The surface this antibody Fv covers on its target, a DUF1488 family protein from Herbaspirillum, is made of strands, the loops beside them and the end of a helix. It mixes hydrophobic side chains with polar and positively charged ones.

Target sequence: MSKQFLLESPRDTGDDRVTFIIRNNGTMLPGFVTRAALISIGGLTSNNIVALYTEHRARIAEAVKKRMAQPGLVPYIALTLEDLQQALPLQAAQAE

Starting Fv: VH: EVTLKESGPALVKPTQTLTLTCTFSGFSLDSFISVVGWIRQPPGKALEWLANIWDDVFPVYNPSLKNRLTISKDTSKNQVVLTMTNMDPVDTATYYCARFASFTFFVWGQGTMVTVSS VL: DIQMTQSPSSLSASVGDRVTITCLASEDINNDLAWYQQKPGKAPKLLIYATSYKVSGVPSRFSGSGSGTDYTLTISSLQPEDFATYYCQQSSQEPRTFGGGTKVEIK

Here is the predicted structure of the unmutated complex.
Amino acid sequence: MSKQFLLESPRDTGDDRVTFIIRNNGTMLPGFVTRAALISIGGLTSNNIVALYTEHRARIAEAVKKRMAQPGLVPYIALTLEDLQQALPLQAAQAE
Amino acid sequence: EVTLKESGPALVKPTQTLTLTCTFSGFSLDSFISVVGWIRQPPGKALEWLANIWDDVFPVYNPSLKNRLTISKDTSKNQVVLTMTNMDPVDTATYYCARFASFTFFVWGQGTMVTVSS
Amino acid sequence: DIQMTQSPSSLSASVGDRVTITCLASEDINNDLAWYQQKPGKAPKLLIYATSYKVSGVPSRFSGSGSGTDYTLTISSLQPEDFATYYCQQSSQEPRTFGGGTKVEIK
Repeated sequence: MSKQFLLESPRDTGDDRVTFIIRNNGTMLPGFVTRAALISIGGLTSNNIVALYTEHRARIAEAVKKRMAQPGLVPYIALTLEDLQQALPLQAAQAE
Repeated sequence: EVTLKESGPALVKPTQTLTLTCTFSGFSLDSFISVVGWIRQPPGKALEWLANIWDDVFPVYNPSLKNRLTISKDTSKNQVVLTMTNMDPVDTATYYCARFASFTFFVWGQGTMVTVSS
Repeated sequence: DIQMTQSPSSLSASVGDRVTITCLASEDINNDLAWYQQKPGKAPKLLIYATSYKVSGVPSRFSGSGSGTDYTLTISSLQPEDFATYYCQQSSQEPRTFGGGTKVEIK
């Protein structure tokens, strides 16, 4: 099953995370990613957490797609650093 | 173990405003993460979705009722509140709150019956 | 709005019978379909989500199938506790809409 999800309405919710909407057509599910996770994958490039999210939006979208493909009932998607790392192509990790 | 309980008046007169409260137990309401919905069921009829709230910024309403509905969250009391204006006898129903998960309503309250009559 | 047409509206069956309930959507809902069981005076209980995934604790006799606009709930061997009203619900578009229900009664 290959569903396409739109990530919308990213916002700073005051808990050092970016909260966003995962939308599939007319329905939604909340998701978030922490500042710490964003910094860990790309460094502190802005004091604005939504700007950090925006820099990594494609990677976040891929992580969401992978998490949404897993079976199970969840009230929201909390992206982990592991989720984001697994969304990155291995060639970038080998540059180290 | 998450439980939800609806509370509000059993009887409302036509034109009055209905206020319903959904109280969570066994789980701390995270005001920015949990999605709560309200659904009603007239006696002997099908279920009708009313509204969802993800936080105060992203309420979503059934378009046929949006002008009559307001949904809000009070995290200090672990509550979600639904207000419905201009009640009419056709609005007589059991009103449920439910916790949303994976695009569906996973945990439901027991429901509260609201009768609208003079 | 997506209309959900559920059939039959009611049926009578005996313990041990195979029961099939159908839900027809007015447009493709891409497997975004749930089934609920509701007993008199009780809130609905989620049985199946995303067409075929059973909620933990739901007996194996319950199964869901379908695609596109056509969806089915099957109870392979009806038990006394299964006499209830069953609802489908689509979550492909808002407003989320429910079928009219199927009341399963003792013959």

All structures and binding effects described here come from calculation, not experiment. Binder residues carry H: or L: for the heavy or light chain, and target residues have no prefix. Numbering runs sequentially along each chain. Each step makes its swaps in the parent sequence, the best design up to that point.

Problem: What happens when H:A101M lengthens a small side chain in CDR-H3?

Solution: The swap is predicted to be neutral. Alanine already touches the target's Leu73 and Val74, and methionine extends that contact to Pro75 without evident benefit. The parent sequence stays.

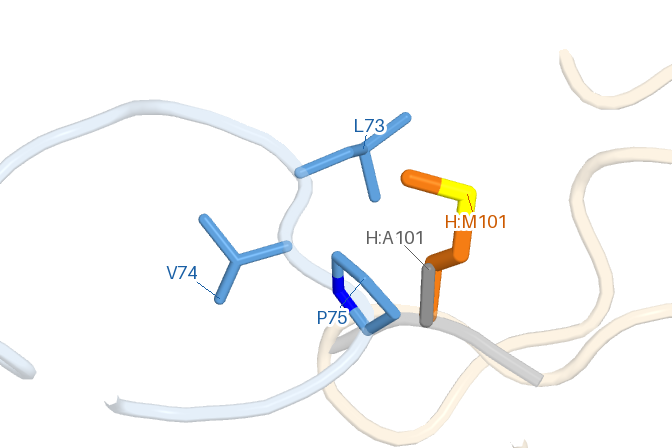
H:A101M beside Leu73, Val74 and Pro75, with the old side chain gray, the new one orange and target residues blue. In every panel, a dashed line is a polar contact in that particular model; the discussion ignores those that don't recur across predictions.

Problem: How does the design respond when H:F106A removes an aromatic ring from CDR-H3?

Solution: It ranks better and becomes the parent sequence. Phenylalanine lay against Leu73, which alanine scarcely reaches, and contacts elsewhere with Arg11, Gly26 and Met28 also disappear. These losses do not explain the gain.

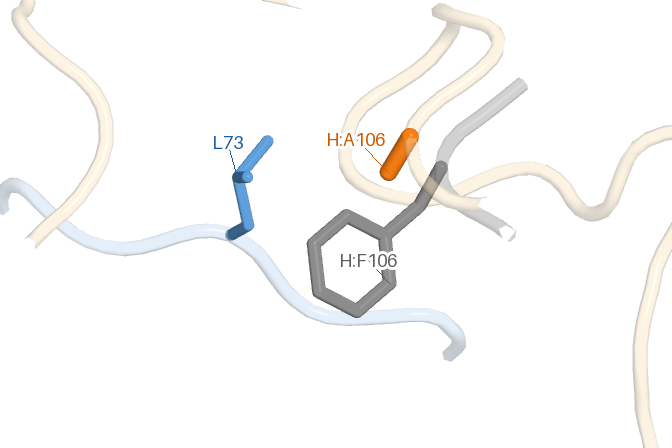
H:F106A next to the target's Leu73.

Problem: What does a larger ring system do in CDR-H3, as in H:F100W?

Solution: The calculation favors it, and it is carried forward. Phenylalanine only grazed Met28 and Pro75, whereas tryptophan hydrogen-bonds to the Met28 backbone. Its ring NH, a donor that phenylalanine lacks, may account for the gain. Meanwhile H:Ala101 reaches Pro75, and some light-chain contacts with Thr27 lapse.

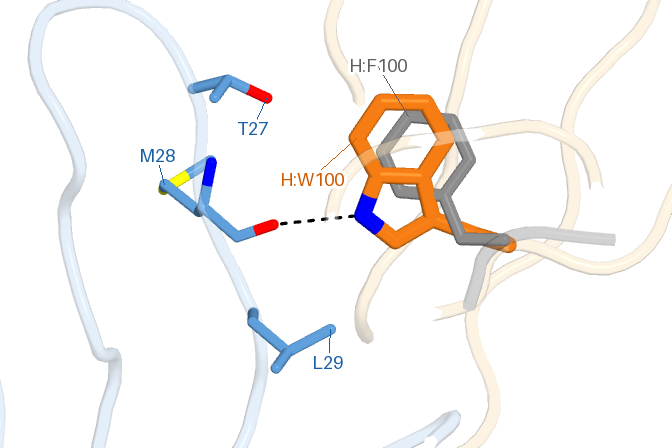
H:F100W alongside Thr27, Met28 and Leu29.

Problem: What follows from pairing H:F32W in CDR-H1 with H:F103H in CDR-H3?

Solution: The variant is a far poorer predicted binder, and neither swap is kept. H:Phe103 nestled among Phe5, Asn24, Thr27, Met28, Leu29 and Met68, while the smaller, more polar histidine merely brushes Gly72 and Leu73. H:Trp32 gives up phenylalanine's contact with Thr13. Vacating the largely hydrophobic pocket is a plausible cause, but this step cannot separate the swaps.

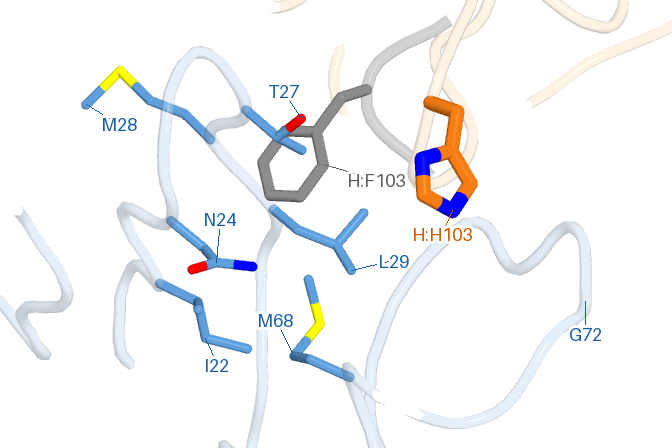
H:F103H with target residues including Asn24, Thr27, Met28, Leu29 and Met68.

Problem: H:S102V exchanges a CDR-H3 hydroxyl side chain for a branched, nonpolar one. How does it fare?

Solution: It is predicted to impair binding severely, so serine stays. Valine keeps the main-chain hydrogen bond with Val74 and the contact with Leu73, but cannot make serine's side-chain bonds to the backbone of Gly72 and Val74. Added packing against Val74 apparently does not compensate.

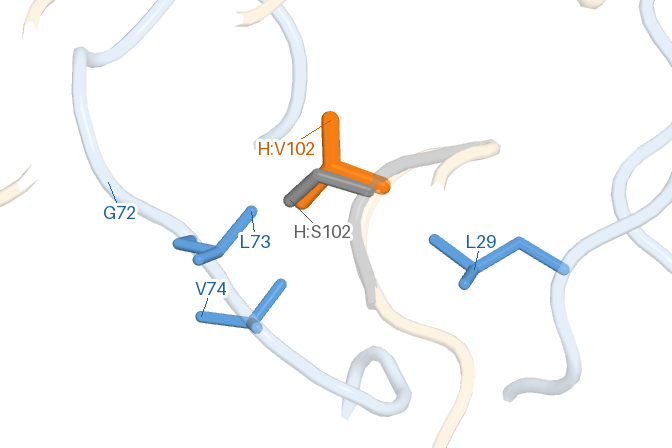
H:S102V near Leu29, Gly72, Leu73 and Val74.

Problem: What is the effect of H:F103Q, a lone swap from ring to amide?

Solution: It is strongly disfavored by the calculation and is dropped. Of the residues that surrounded phenylalanine, glutamine touches only Thr27, and CDR-L1 loses its bonds to Lys3 and Asn24. New CDR-H2 contacts with Arg11 and Met28 do not rescue it. The pocket seems to need a bulky, nonpolar occupant.

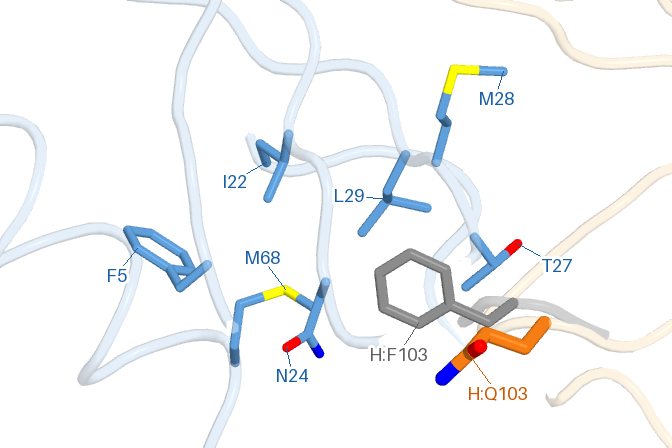
H:F103Q among target residues including Phe5, Thr27, Met28, Leu29 and Met68.

Problem: Where does L:S91Y, which enlarges a CDR-L3 side chain, leave the design?

Solution: It ranks worse, and the parent sequence stands. Serine hardly met Thr27, while the tyrosine residue hydrogen-bonds to it through its main chain. Elsewhere, however, H:Ala101 loses Pro75, and H:Asp30 comes near the like-charged Asp15. The cost may lie in these indirect shifts.

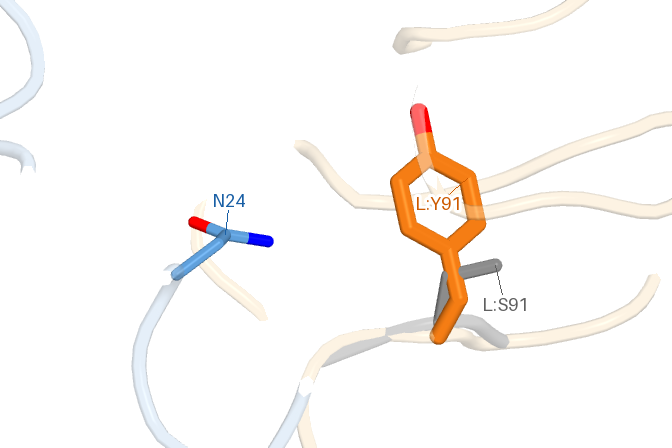
L:S91Y near the target's Asn24.

Problem: What comes of adding a negative charge to CDR-L1 with L:N30D?

Solution: Predicted binding is essentially unchanged, and asparagine stays. Aspartate preserves the main-chain bond to Lys3, adds packing and a salt bridge with that lysine, and hydrogen-bonds to Asn25. Charged groups must shed water to pair up, which may cancel the benefit.

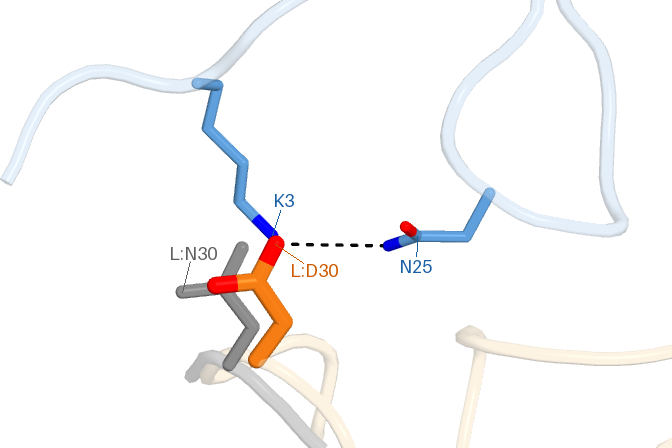
L:N30D with Lys3 and Asn25.

Problem: H:S102Y places this position's hydroxyl at the end of a ring. What results?

Solution: The swap is predicted to be deleterious and is set aside. Tyrosine retains the main-chain bond with Val74 and reaches Met68, touching it and bonding to its backbone. Like valine, though, it loses the side-chain bonds to Gly72 and Val74, suggesting that the hydroxyl's placement matters.

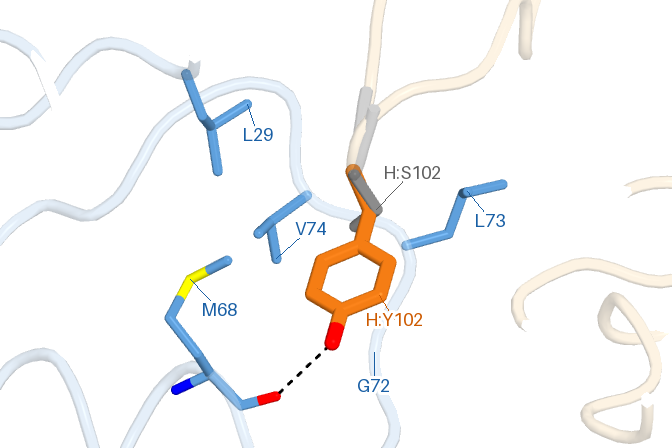
H:S102Y amid Leu29, Met68, Gly72, Leu73 and Val74.

Problem: How does H:F58W, a bigger aromatic in CDR-H2, compare with the parent sequence?

Solution: The two rank about equally, so phenylalanine remains. Tryptophan keeps the contact with Ile21 and adds Met28, but extra packing here appears to count for little.

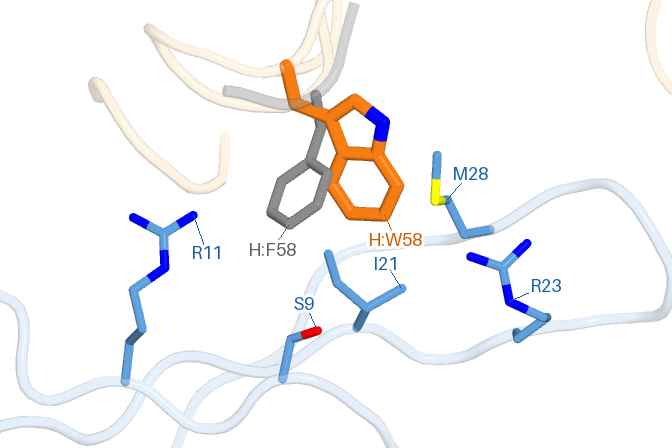
H:F58W with Ser9, Arg11, Ile21, Arg23 and Met28.

Problem: What about a framework swap, L:Y49H?

Solution: The calculation is indifferent to it, and it is not adopted. Tyrosine rests on Gly72 and Leu73 and hydrogen-bonds to their backbone, while histidine keeps only the packing against Leu73. Those particular bonds seem dispensable.

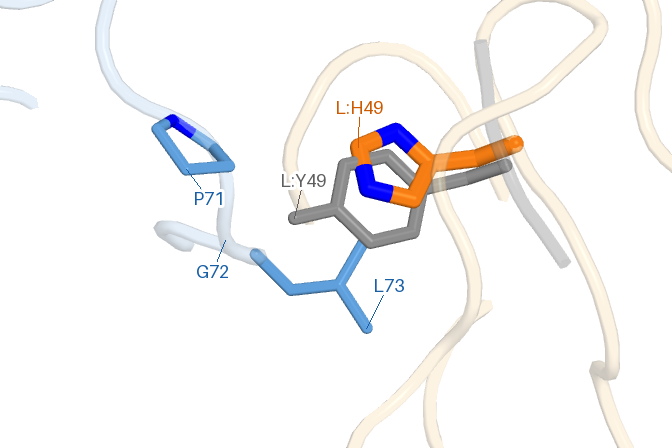
L:Y49H beside Pro71, Gly72 and Leu73.

Problem: Suppose H:A101W puts the largest side chain where methionine was tried. What then?

Solution: This is a poorer predicted binder, and alanine stays. In the parent sequence alanine touches Val74 and Pro75. Tryptophan adds Leu73, but H:Arg99 loses its hold on Pro75. Since flexible methionine was tolerated earlier, the rigid ring may be crowding its neighbors.

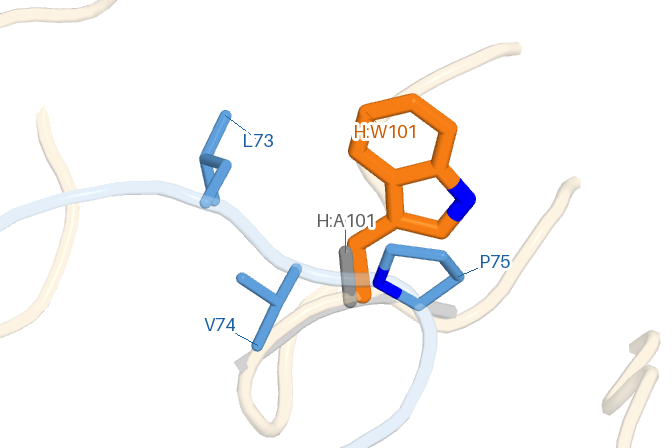
H:A101W against Leu73, Val74 and Pro75.

Problem: What do H:W100Y and H:A106G do together in CDR-H3?

Solution: They are predicted to improve binding, and both enter the parent sequence. Tyrosine keeps the hydrogen bond to the Met28 backbone and also lies against Met28 and Leu29. Glycine all but gives up Leu73, which alanine was by now touching. Elsewhere H:Trp54 reaches Leu29, L:Tyr53 bonds to the Ala69 backbone and L:Ser91 regains Thr27, while contacts from H:Phe32 to Thr13 and H:Ala101 to Pro75 fade. A closer fit along the strand may contribute, but neither swap can be credited alone.

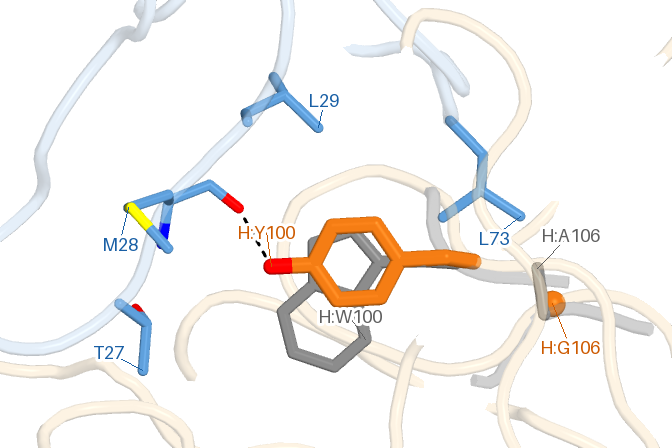
H:W100Y and H:A106G with Thr27, Met28, Leu29 and Leu73.

Problem: How do two polar swaps fare together, H:S102N in CDR-H3 and L:N31S in CDR-L1?

Solution: The pair ranks worse and is discarded. H:Asn102 preserves serine's contacts with Leu73 and Val74 and bonds to the Gly72 backbone too, while either residue at L:31 only skims Lys3. L:Tyr49 loses its bond to Leu73, but that looked dispensable before. The contacts offer no clear explanation, and either swap could be responsible.

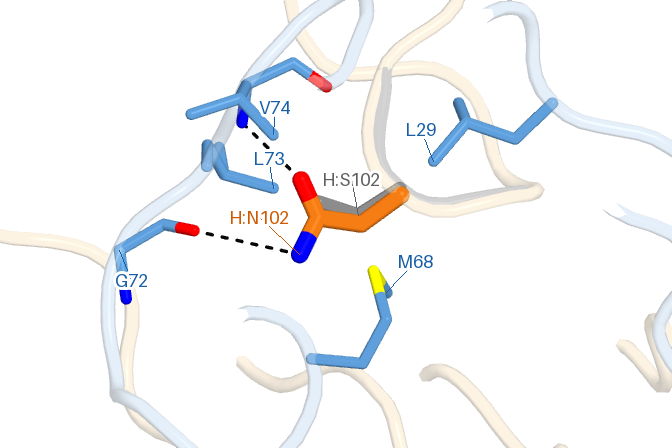
H:S102N near Leu29, Met68, Gly72, Leu73 and Val74.

Problem: What is the result of shortening a CDR-L3 side chain with L:Q93S?

Solution: The predicted effect is neutral, leaving the parent sequence as it is. Glutamine's hydrogen bond to Asn25 is lost, and serine makes only glancing contact with Gly26 and Thr27. Water may serve Asn25 about as well.

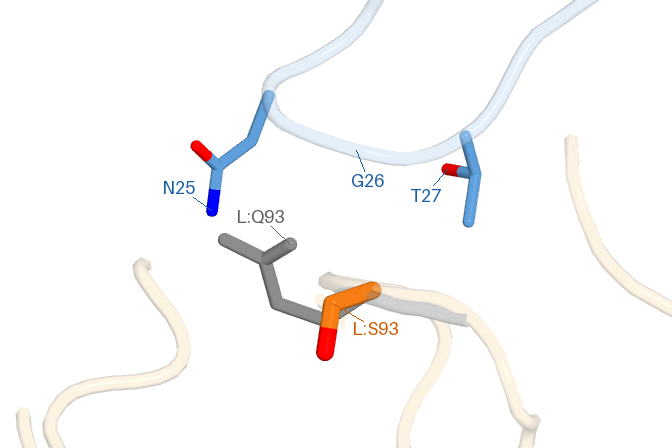
L:Q93S beside Asn25, Gly26 and Thr27.

Problem: H:F58I trades a CDR-H2 ring for an aliphatic side chain. How does it rank?

Solution: It comes out about level with the parent sequence and is not taken up. Neither residue holds a lasting contact with the target in this background, which fits the tolerance for tryptophan. H:Phe32 regains Thr13 to no evident effect.

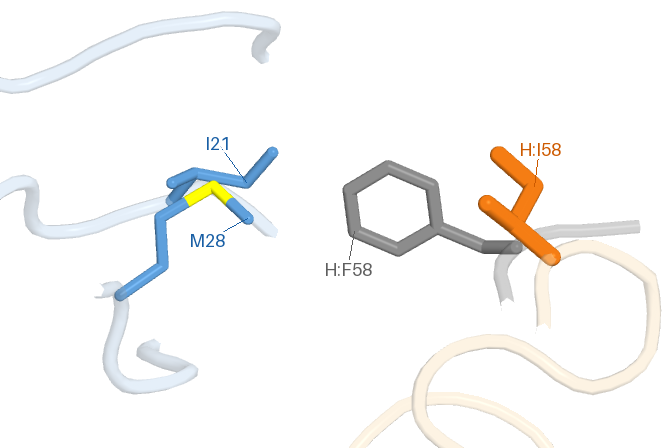
H:F58I with Ile21 and Met28.

The best design overall carries H:F100Y and H:F106G relative to the start, and is a far better predicted binder with a confidently modelled interface.

Its sequence: VH: EVTLKESGPALVKPTQTLTLTCTFSGFSLDSFISVVGWIRQPPGKALEWLANIWDDVFPVYNPSLKNRLTISKDTSKNQVVLTMTNMDPVDTATYYCARYASFTFGVWGQGTMVTVSS VL: DIQMTQSPSSLSASVGDRVTITCLASEDINNDLAWYQQKPGKAPKLLIYATSYKVSGVPSRFSGSGSGTDYTLTISSLQPEDFATYYCQQSSQEPRTFGGGTKVEIK

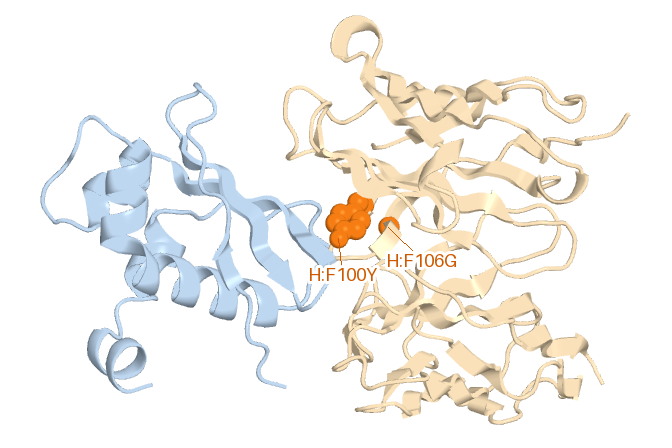
The whole final complex, with the target pale blue, the binder pale orange and the changes H:F100Y and H:F106G as orange spheres.

What, then, does this target want? The predictions favor a CDR-H3 that engages both the strand around Met28 and the loop from Gly72 to Pro75. That means phenylalanine at H:103 to fill the hydrophobic pocket, serine at H:102 to bond with the loop's backbone, and an aromatic at H:100 that can hydrogen-bond to the Met28 backbone. They also favor a small residue at H:106, and alanine suffices at H:101.

Around this core, the model has H:Ile33, H:Val35 and H:Trp54 supplying nonpolar packing, with H:Asp55 and L:Asp32 pairing with Arg11 and Lys3, though no step varies them. The swaps at H:58, L:30, L:49 and L:93 make little predicted difference, even when bonds are gained or lost. The calculations argue against polar replacements at H:103, valine or tyrosine at H:102, and large rings at H:101 or L:91.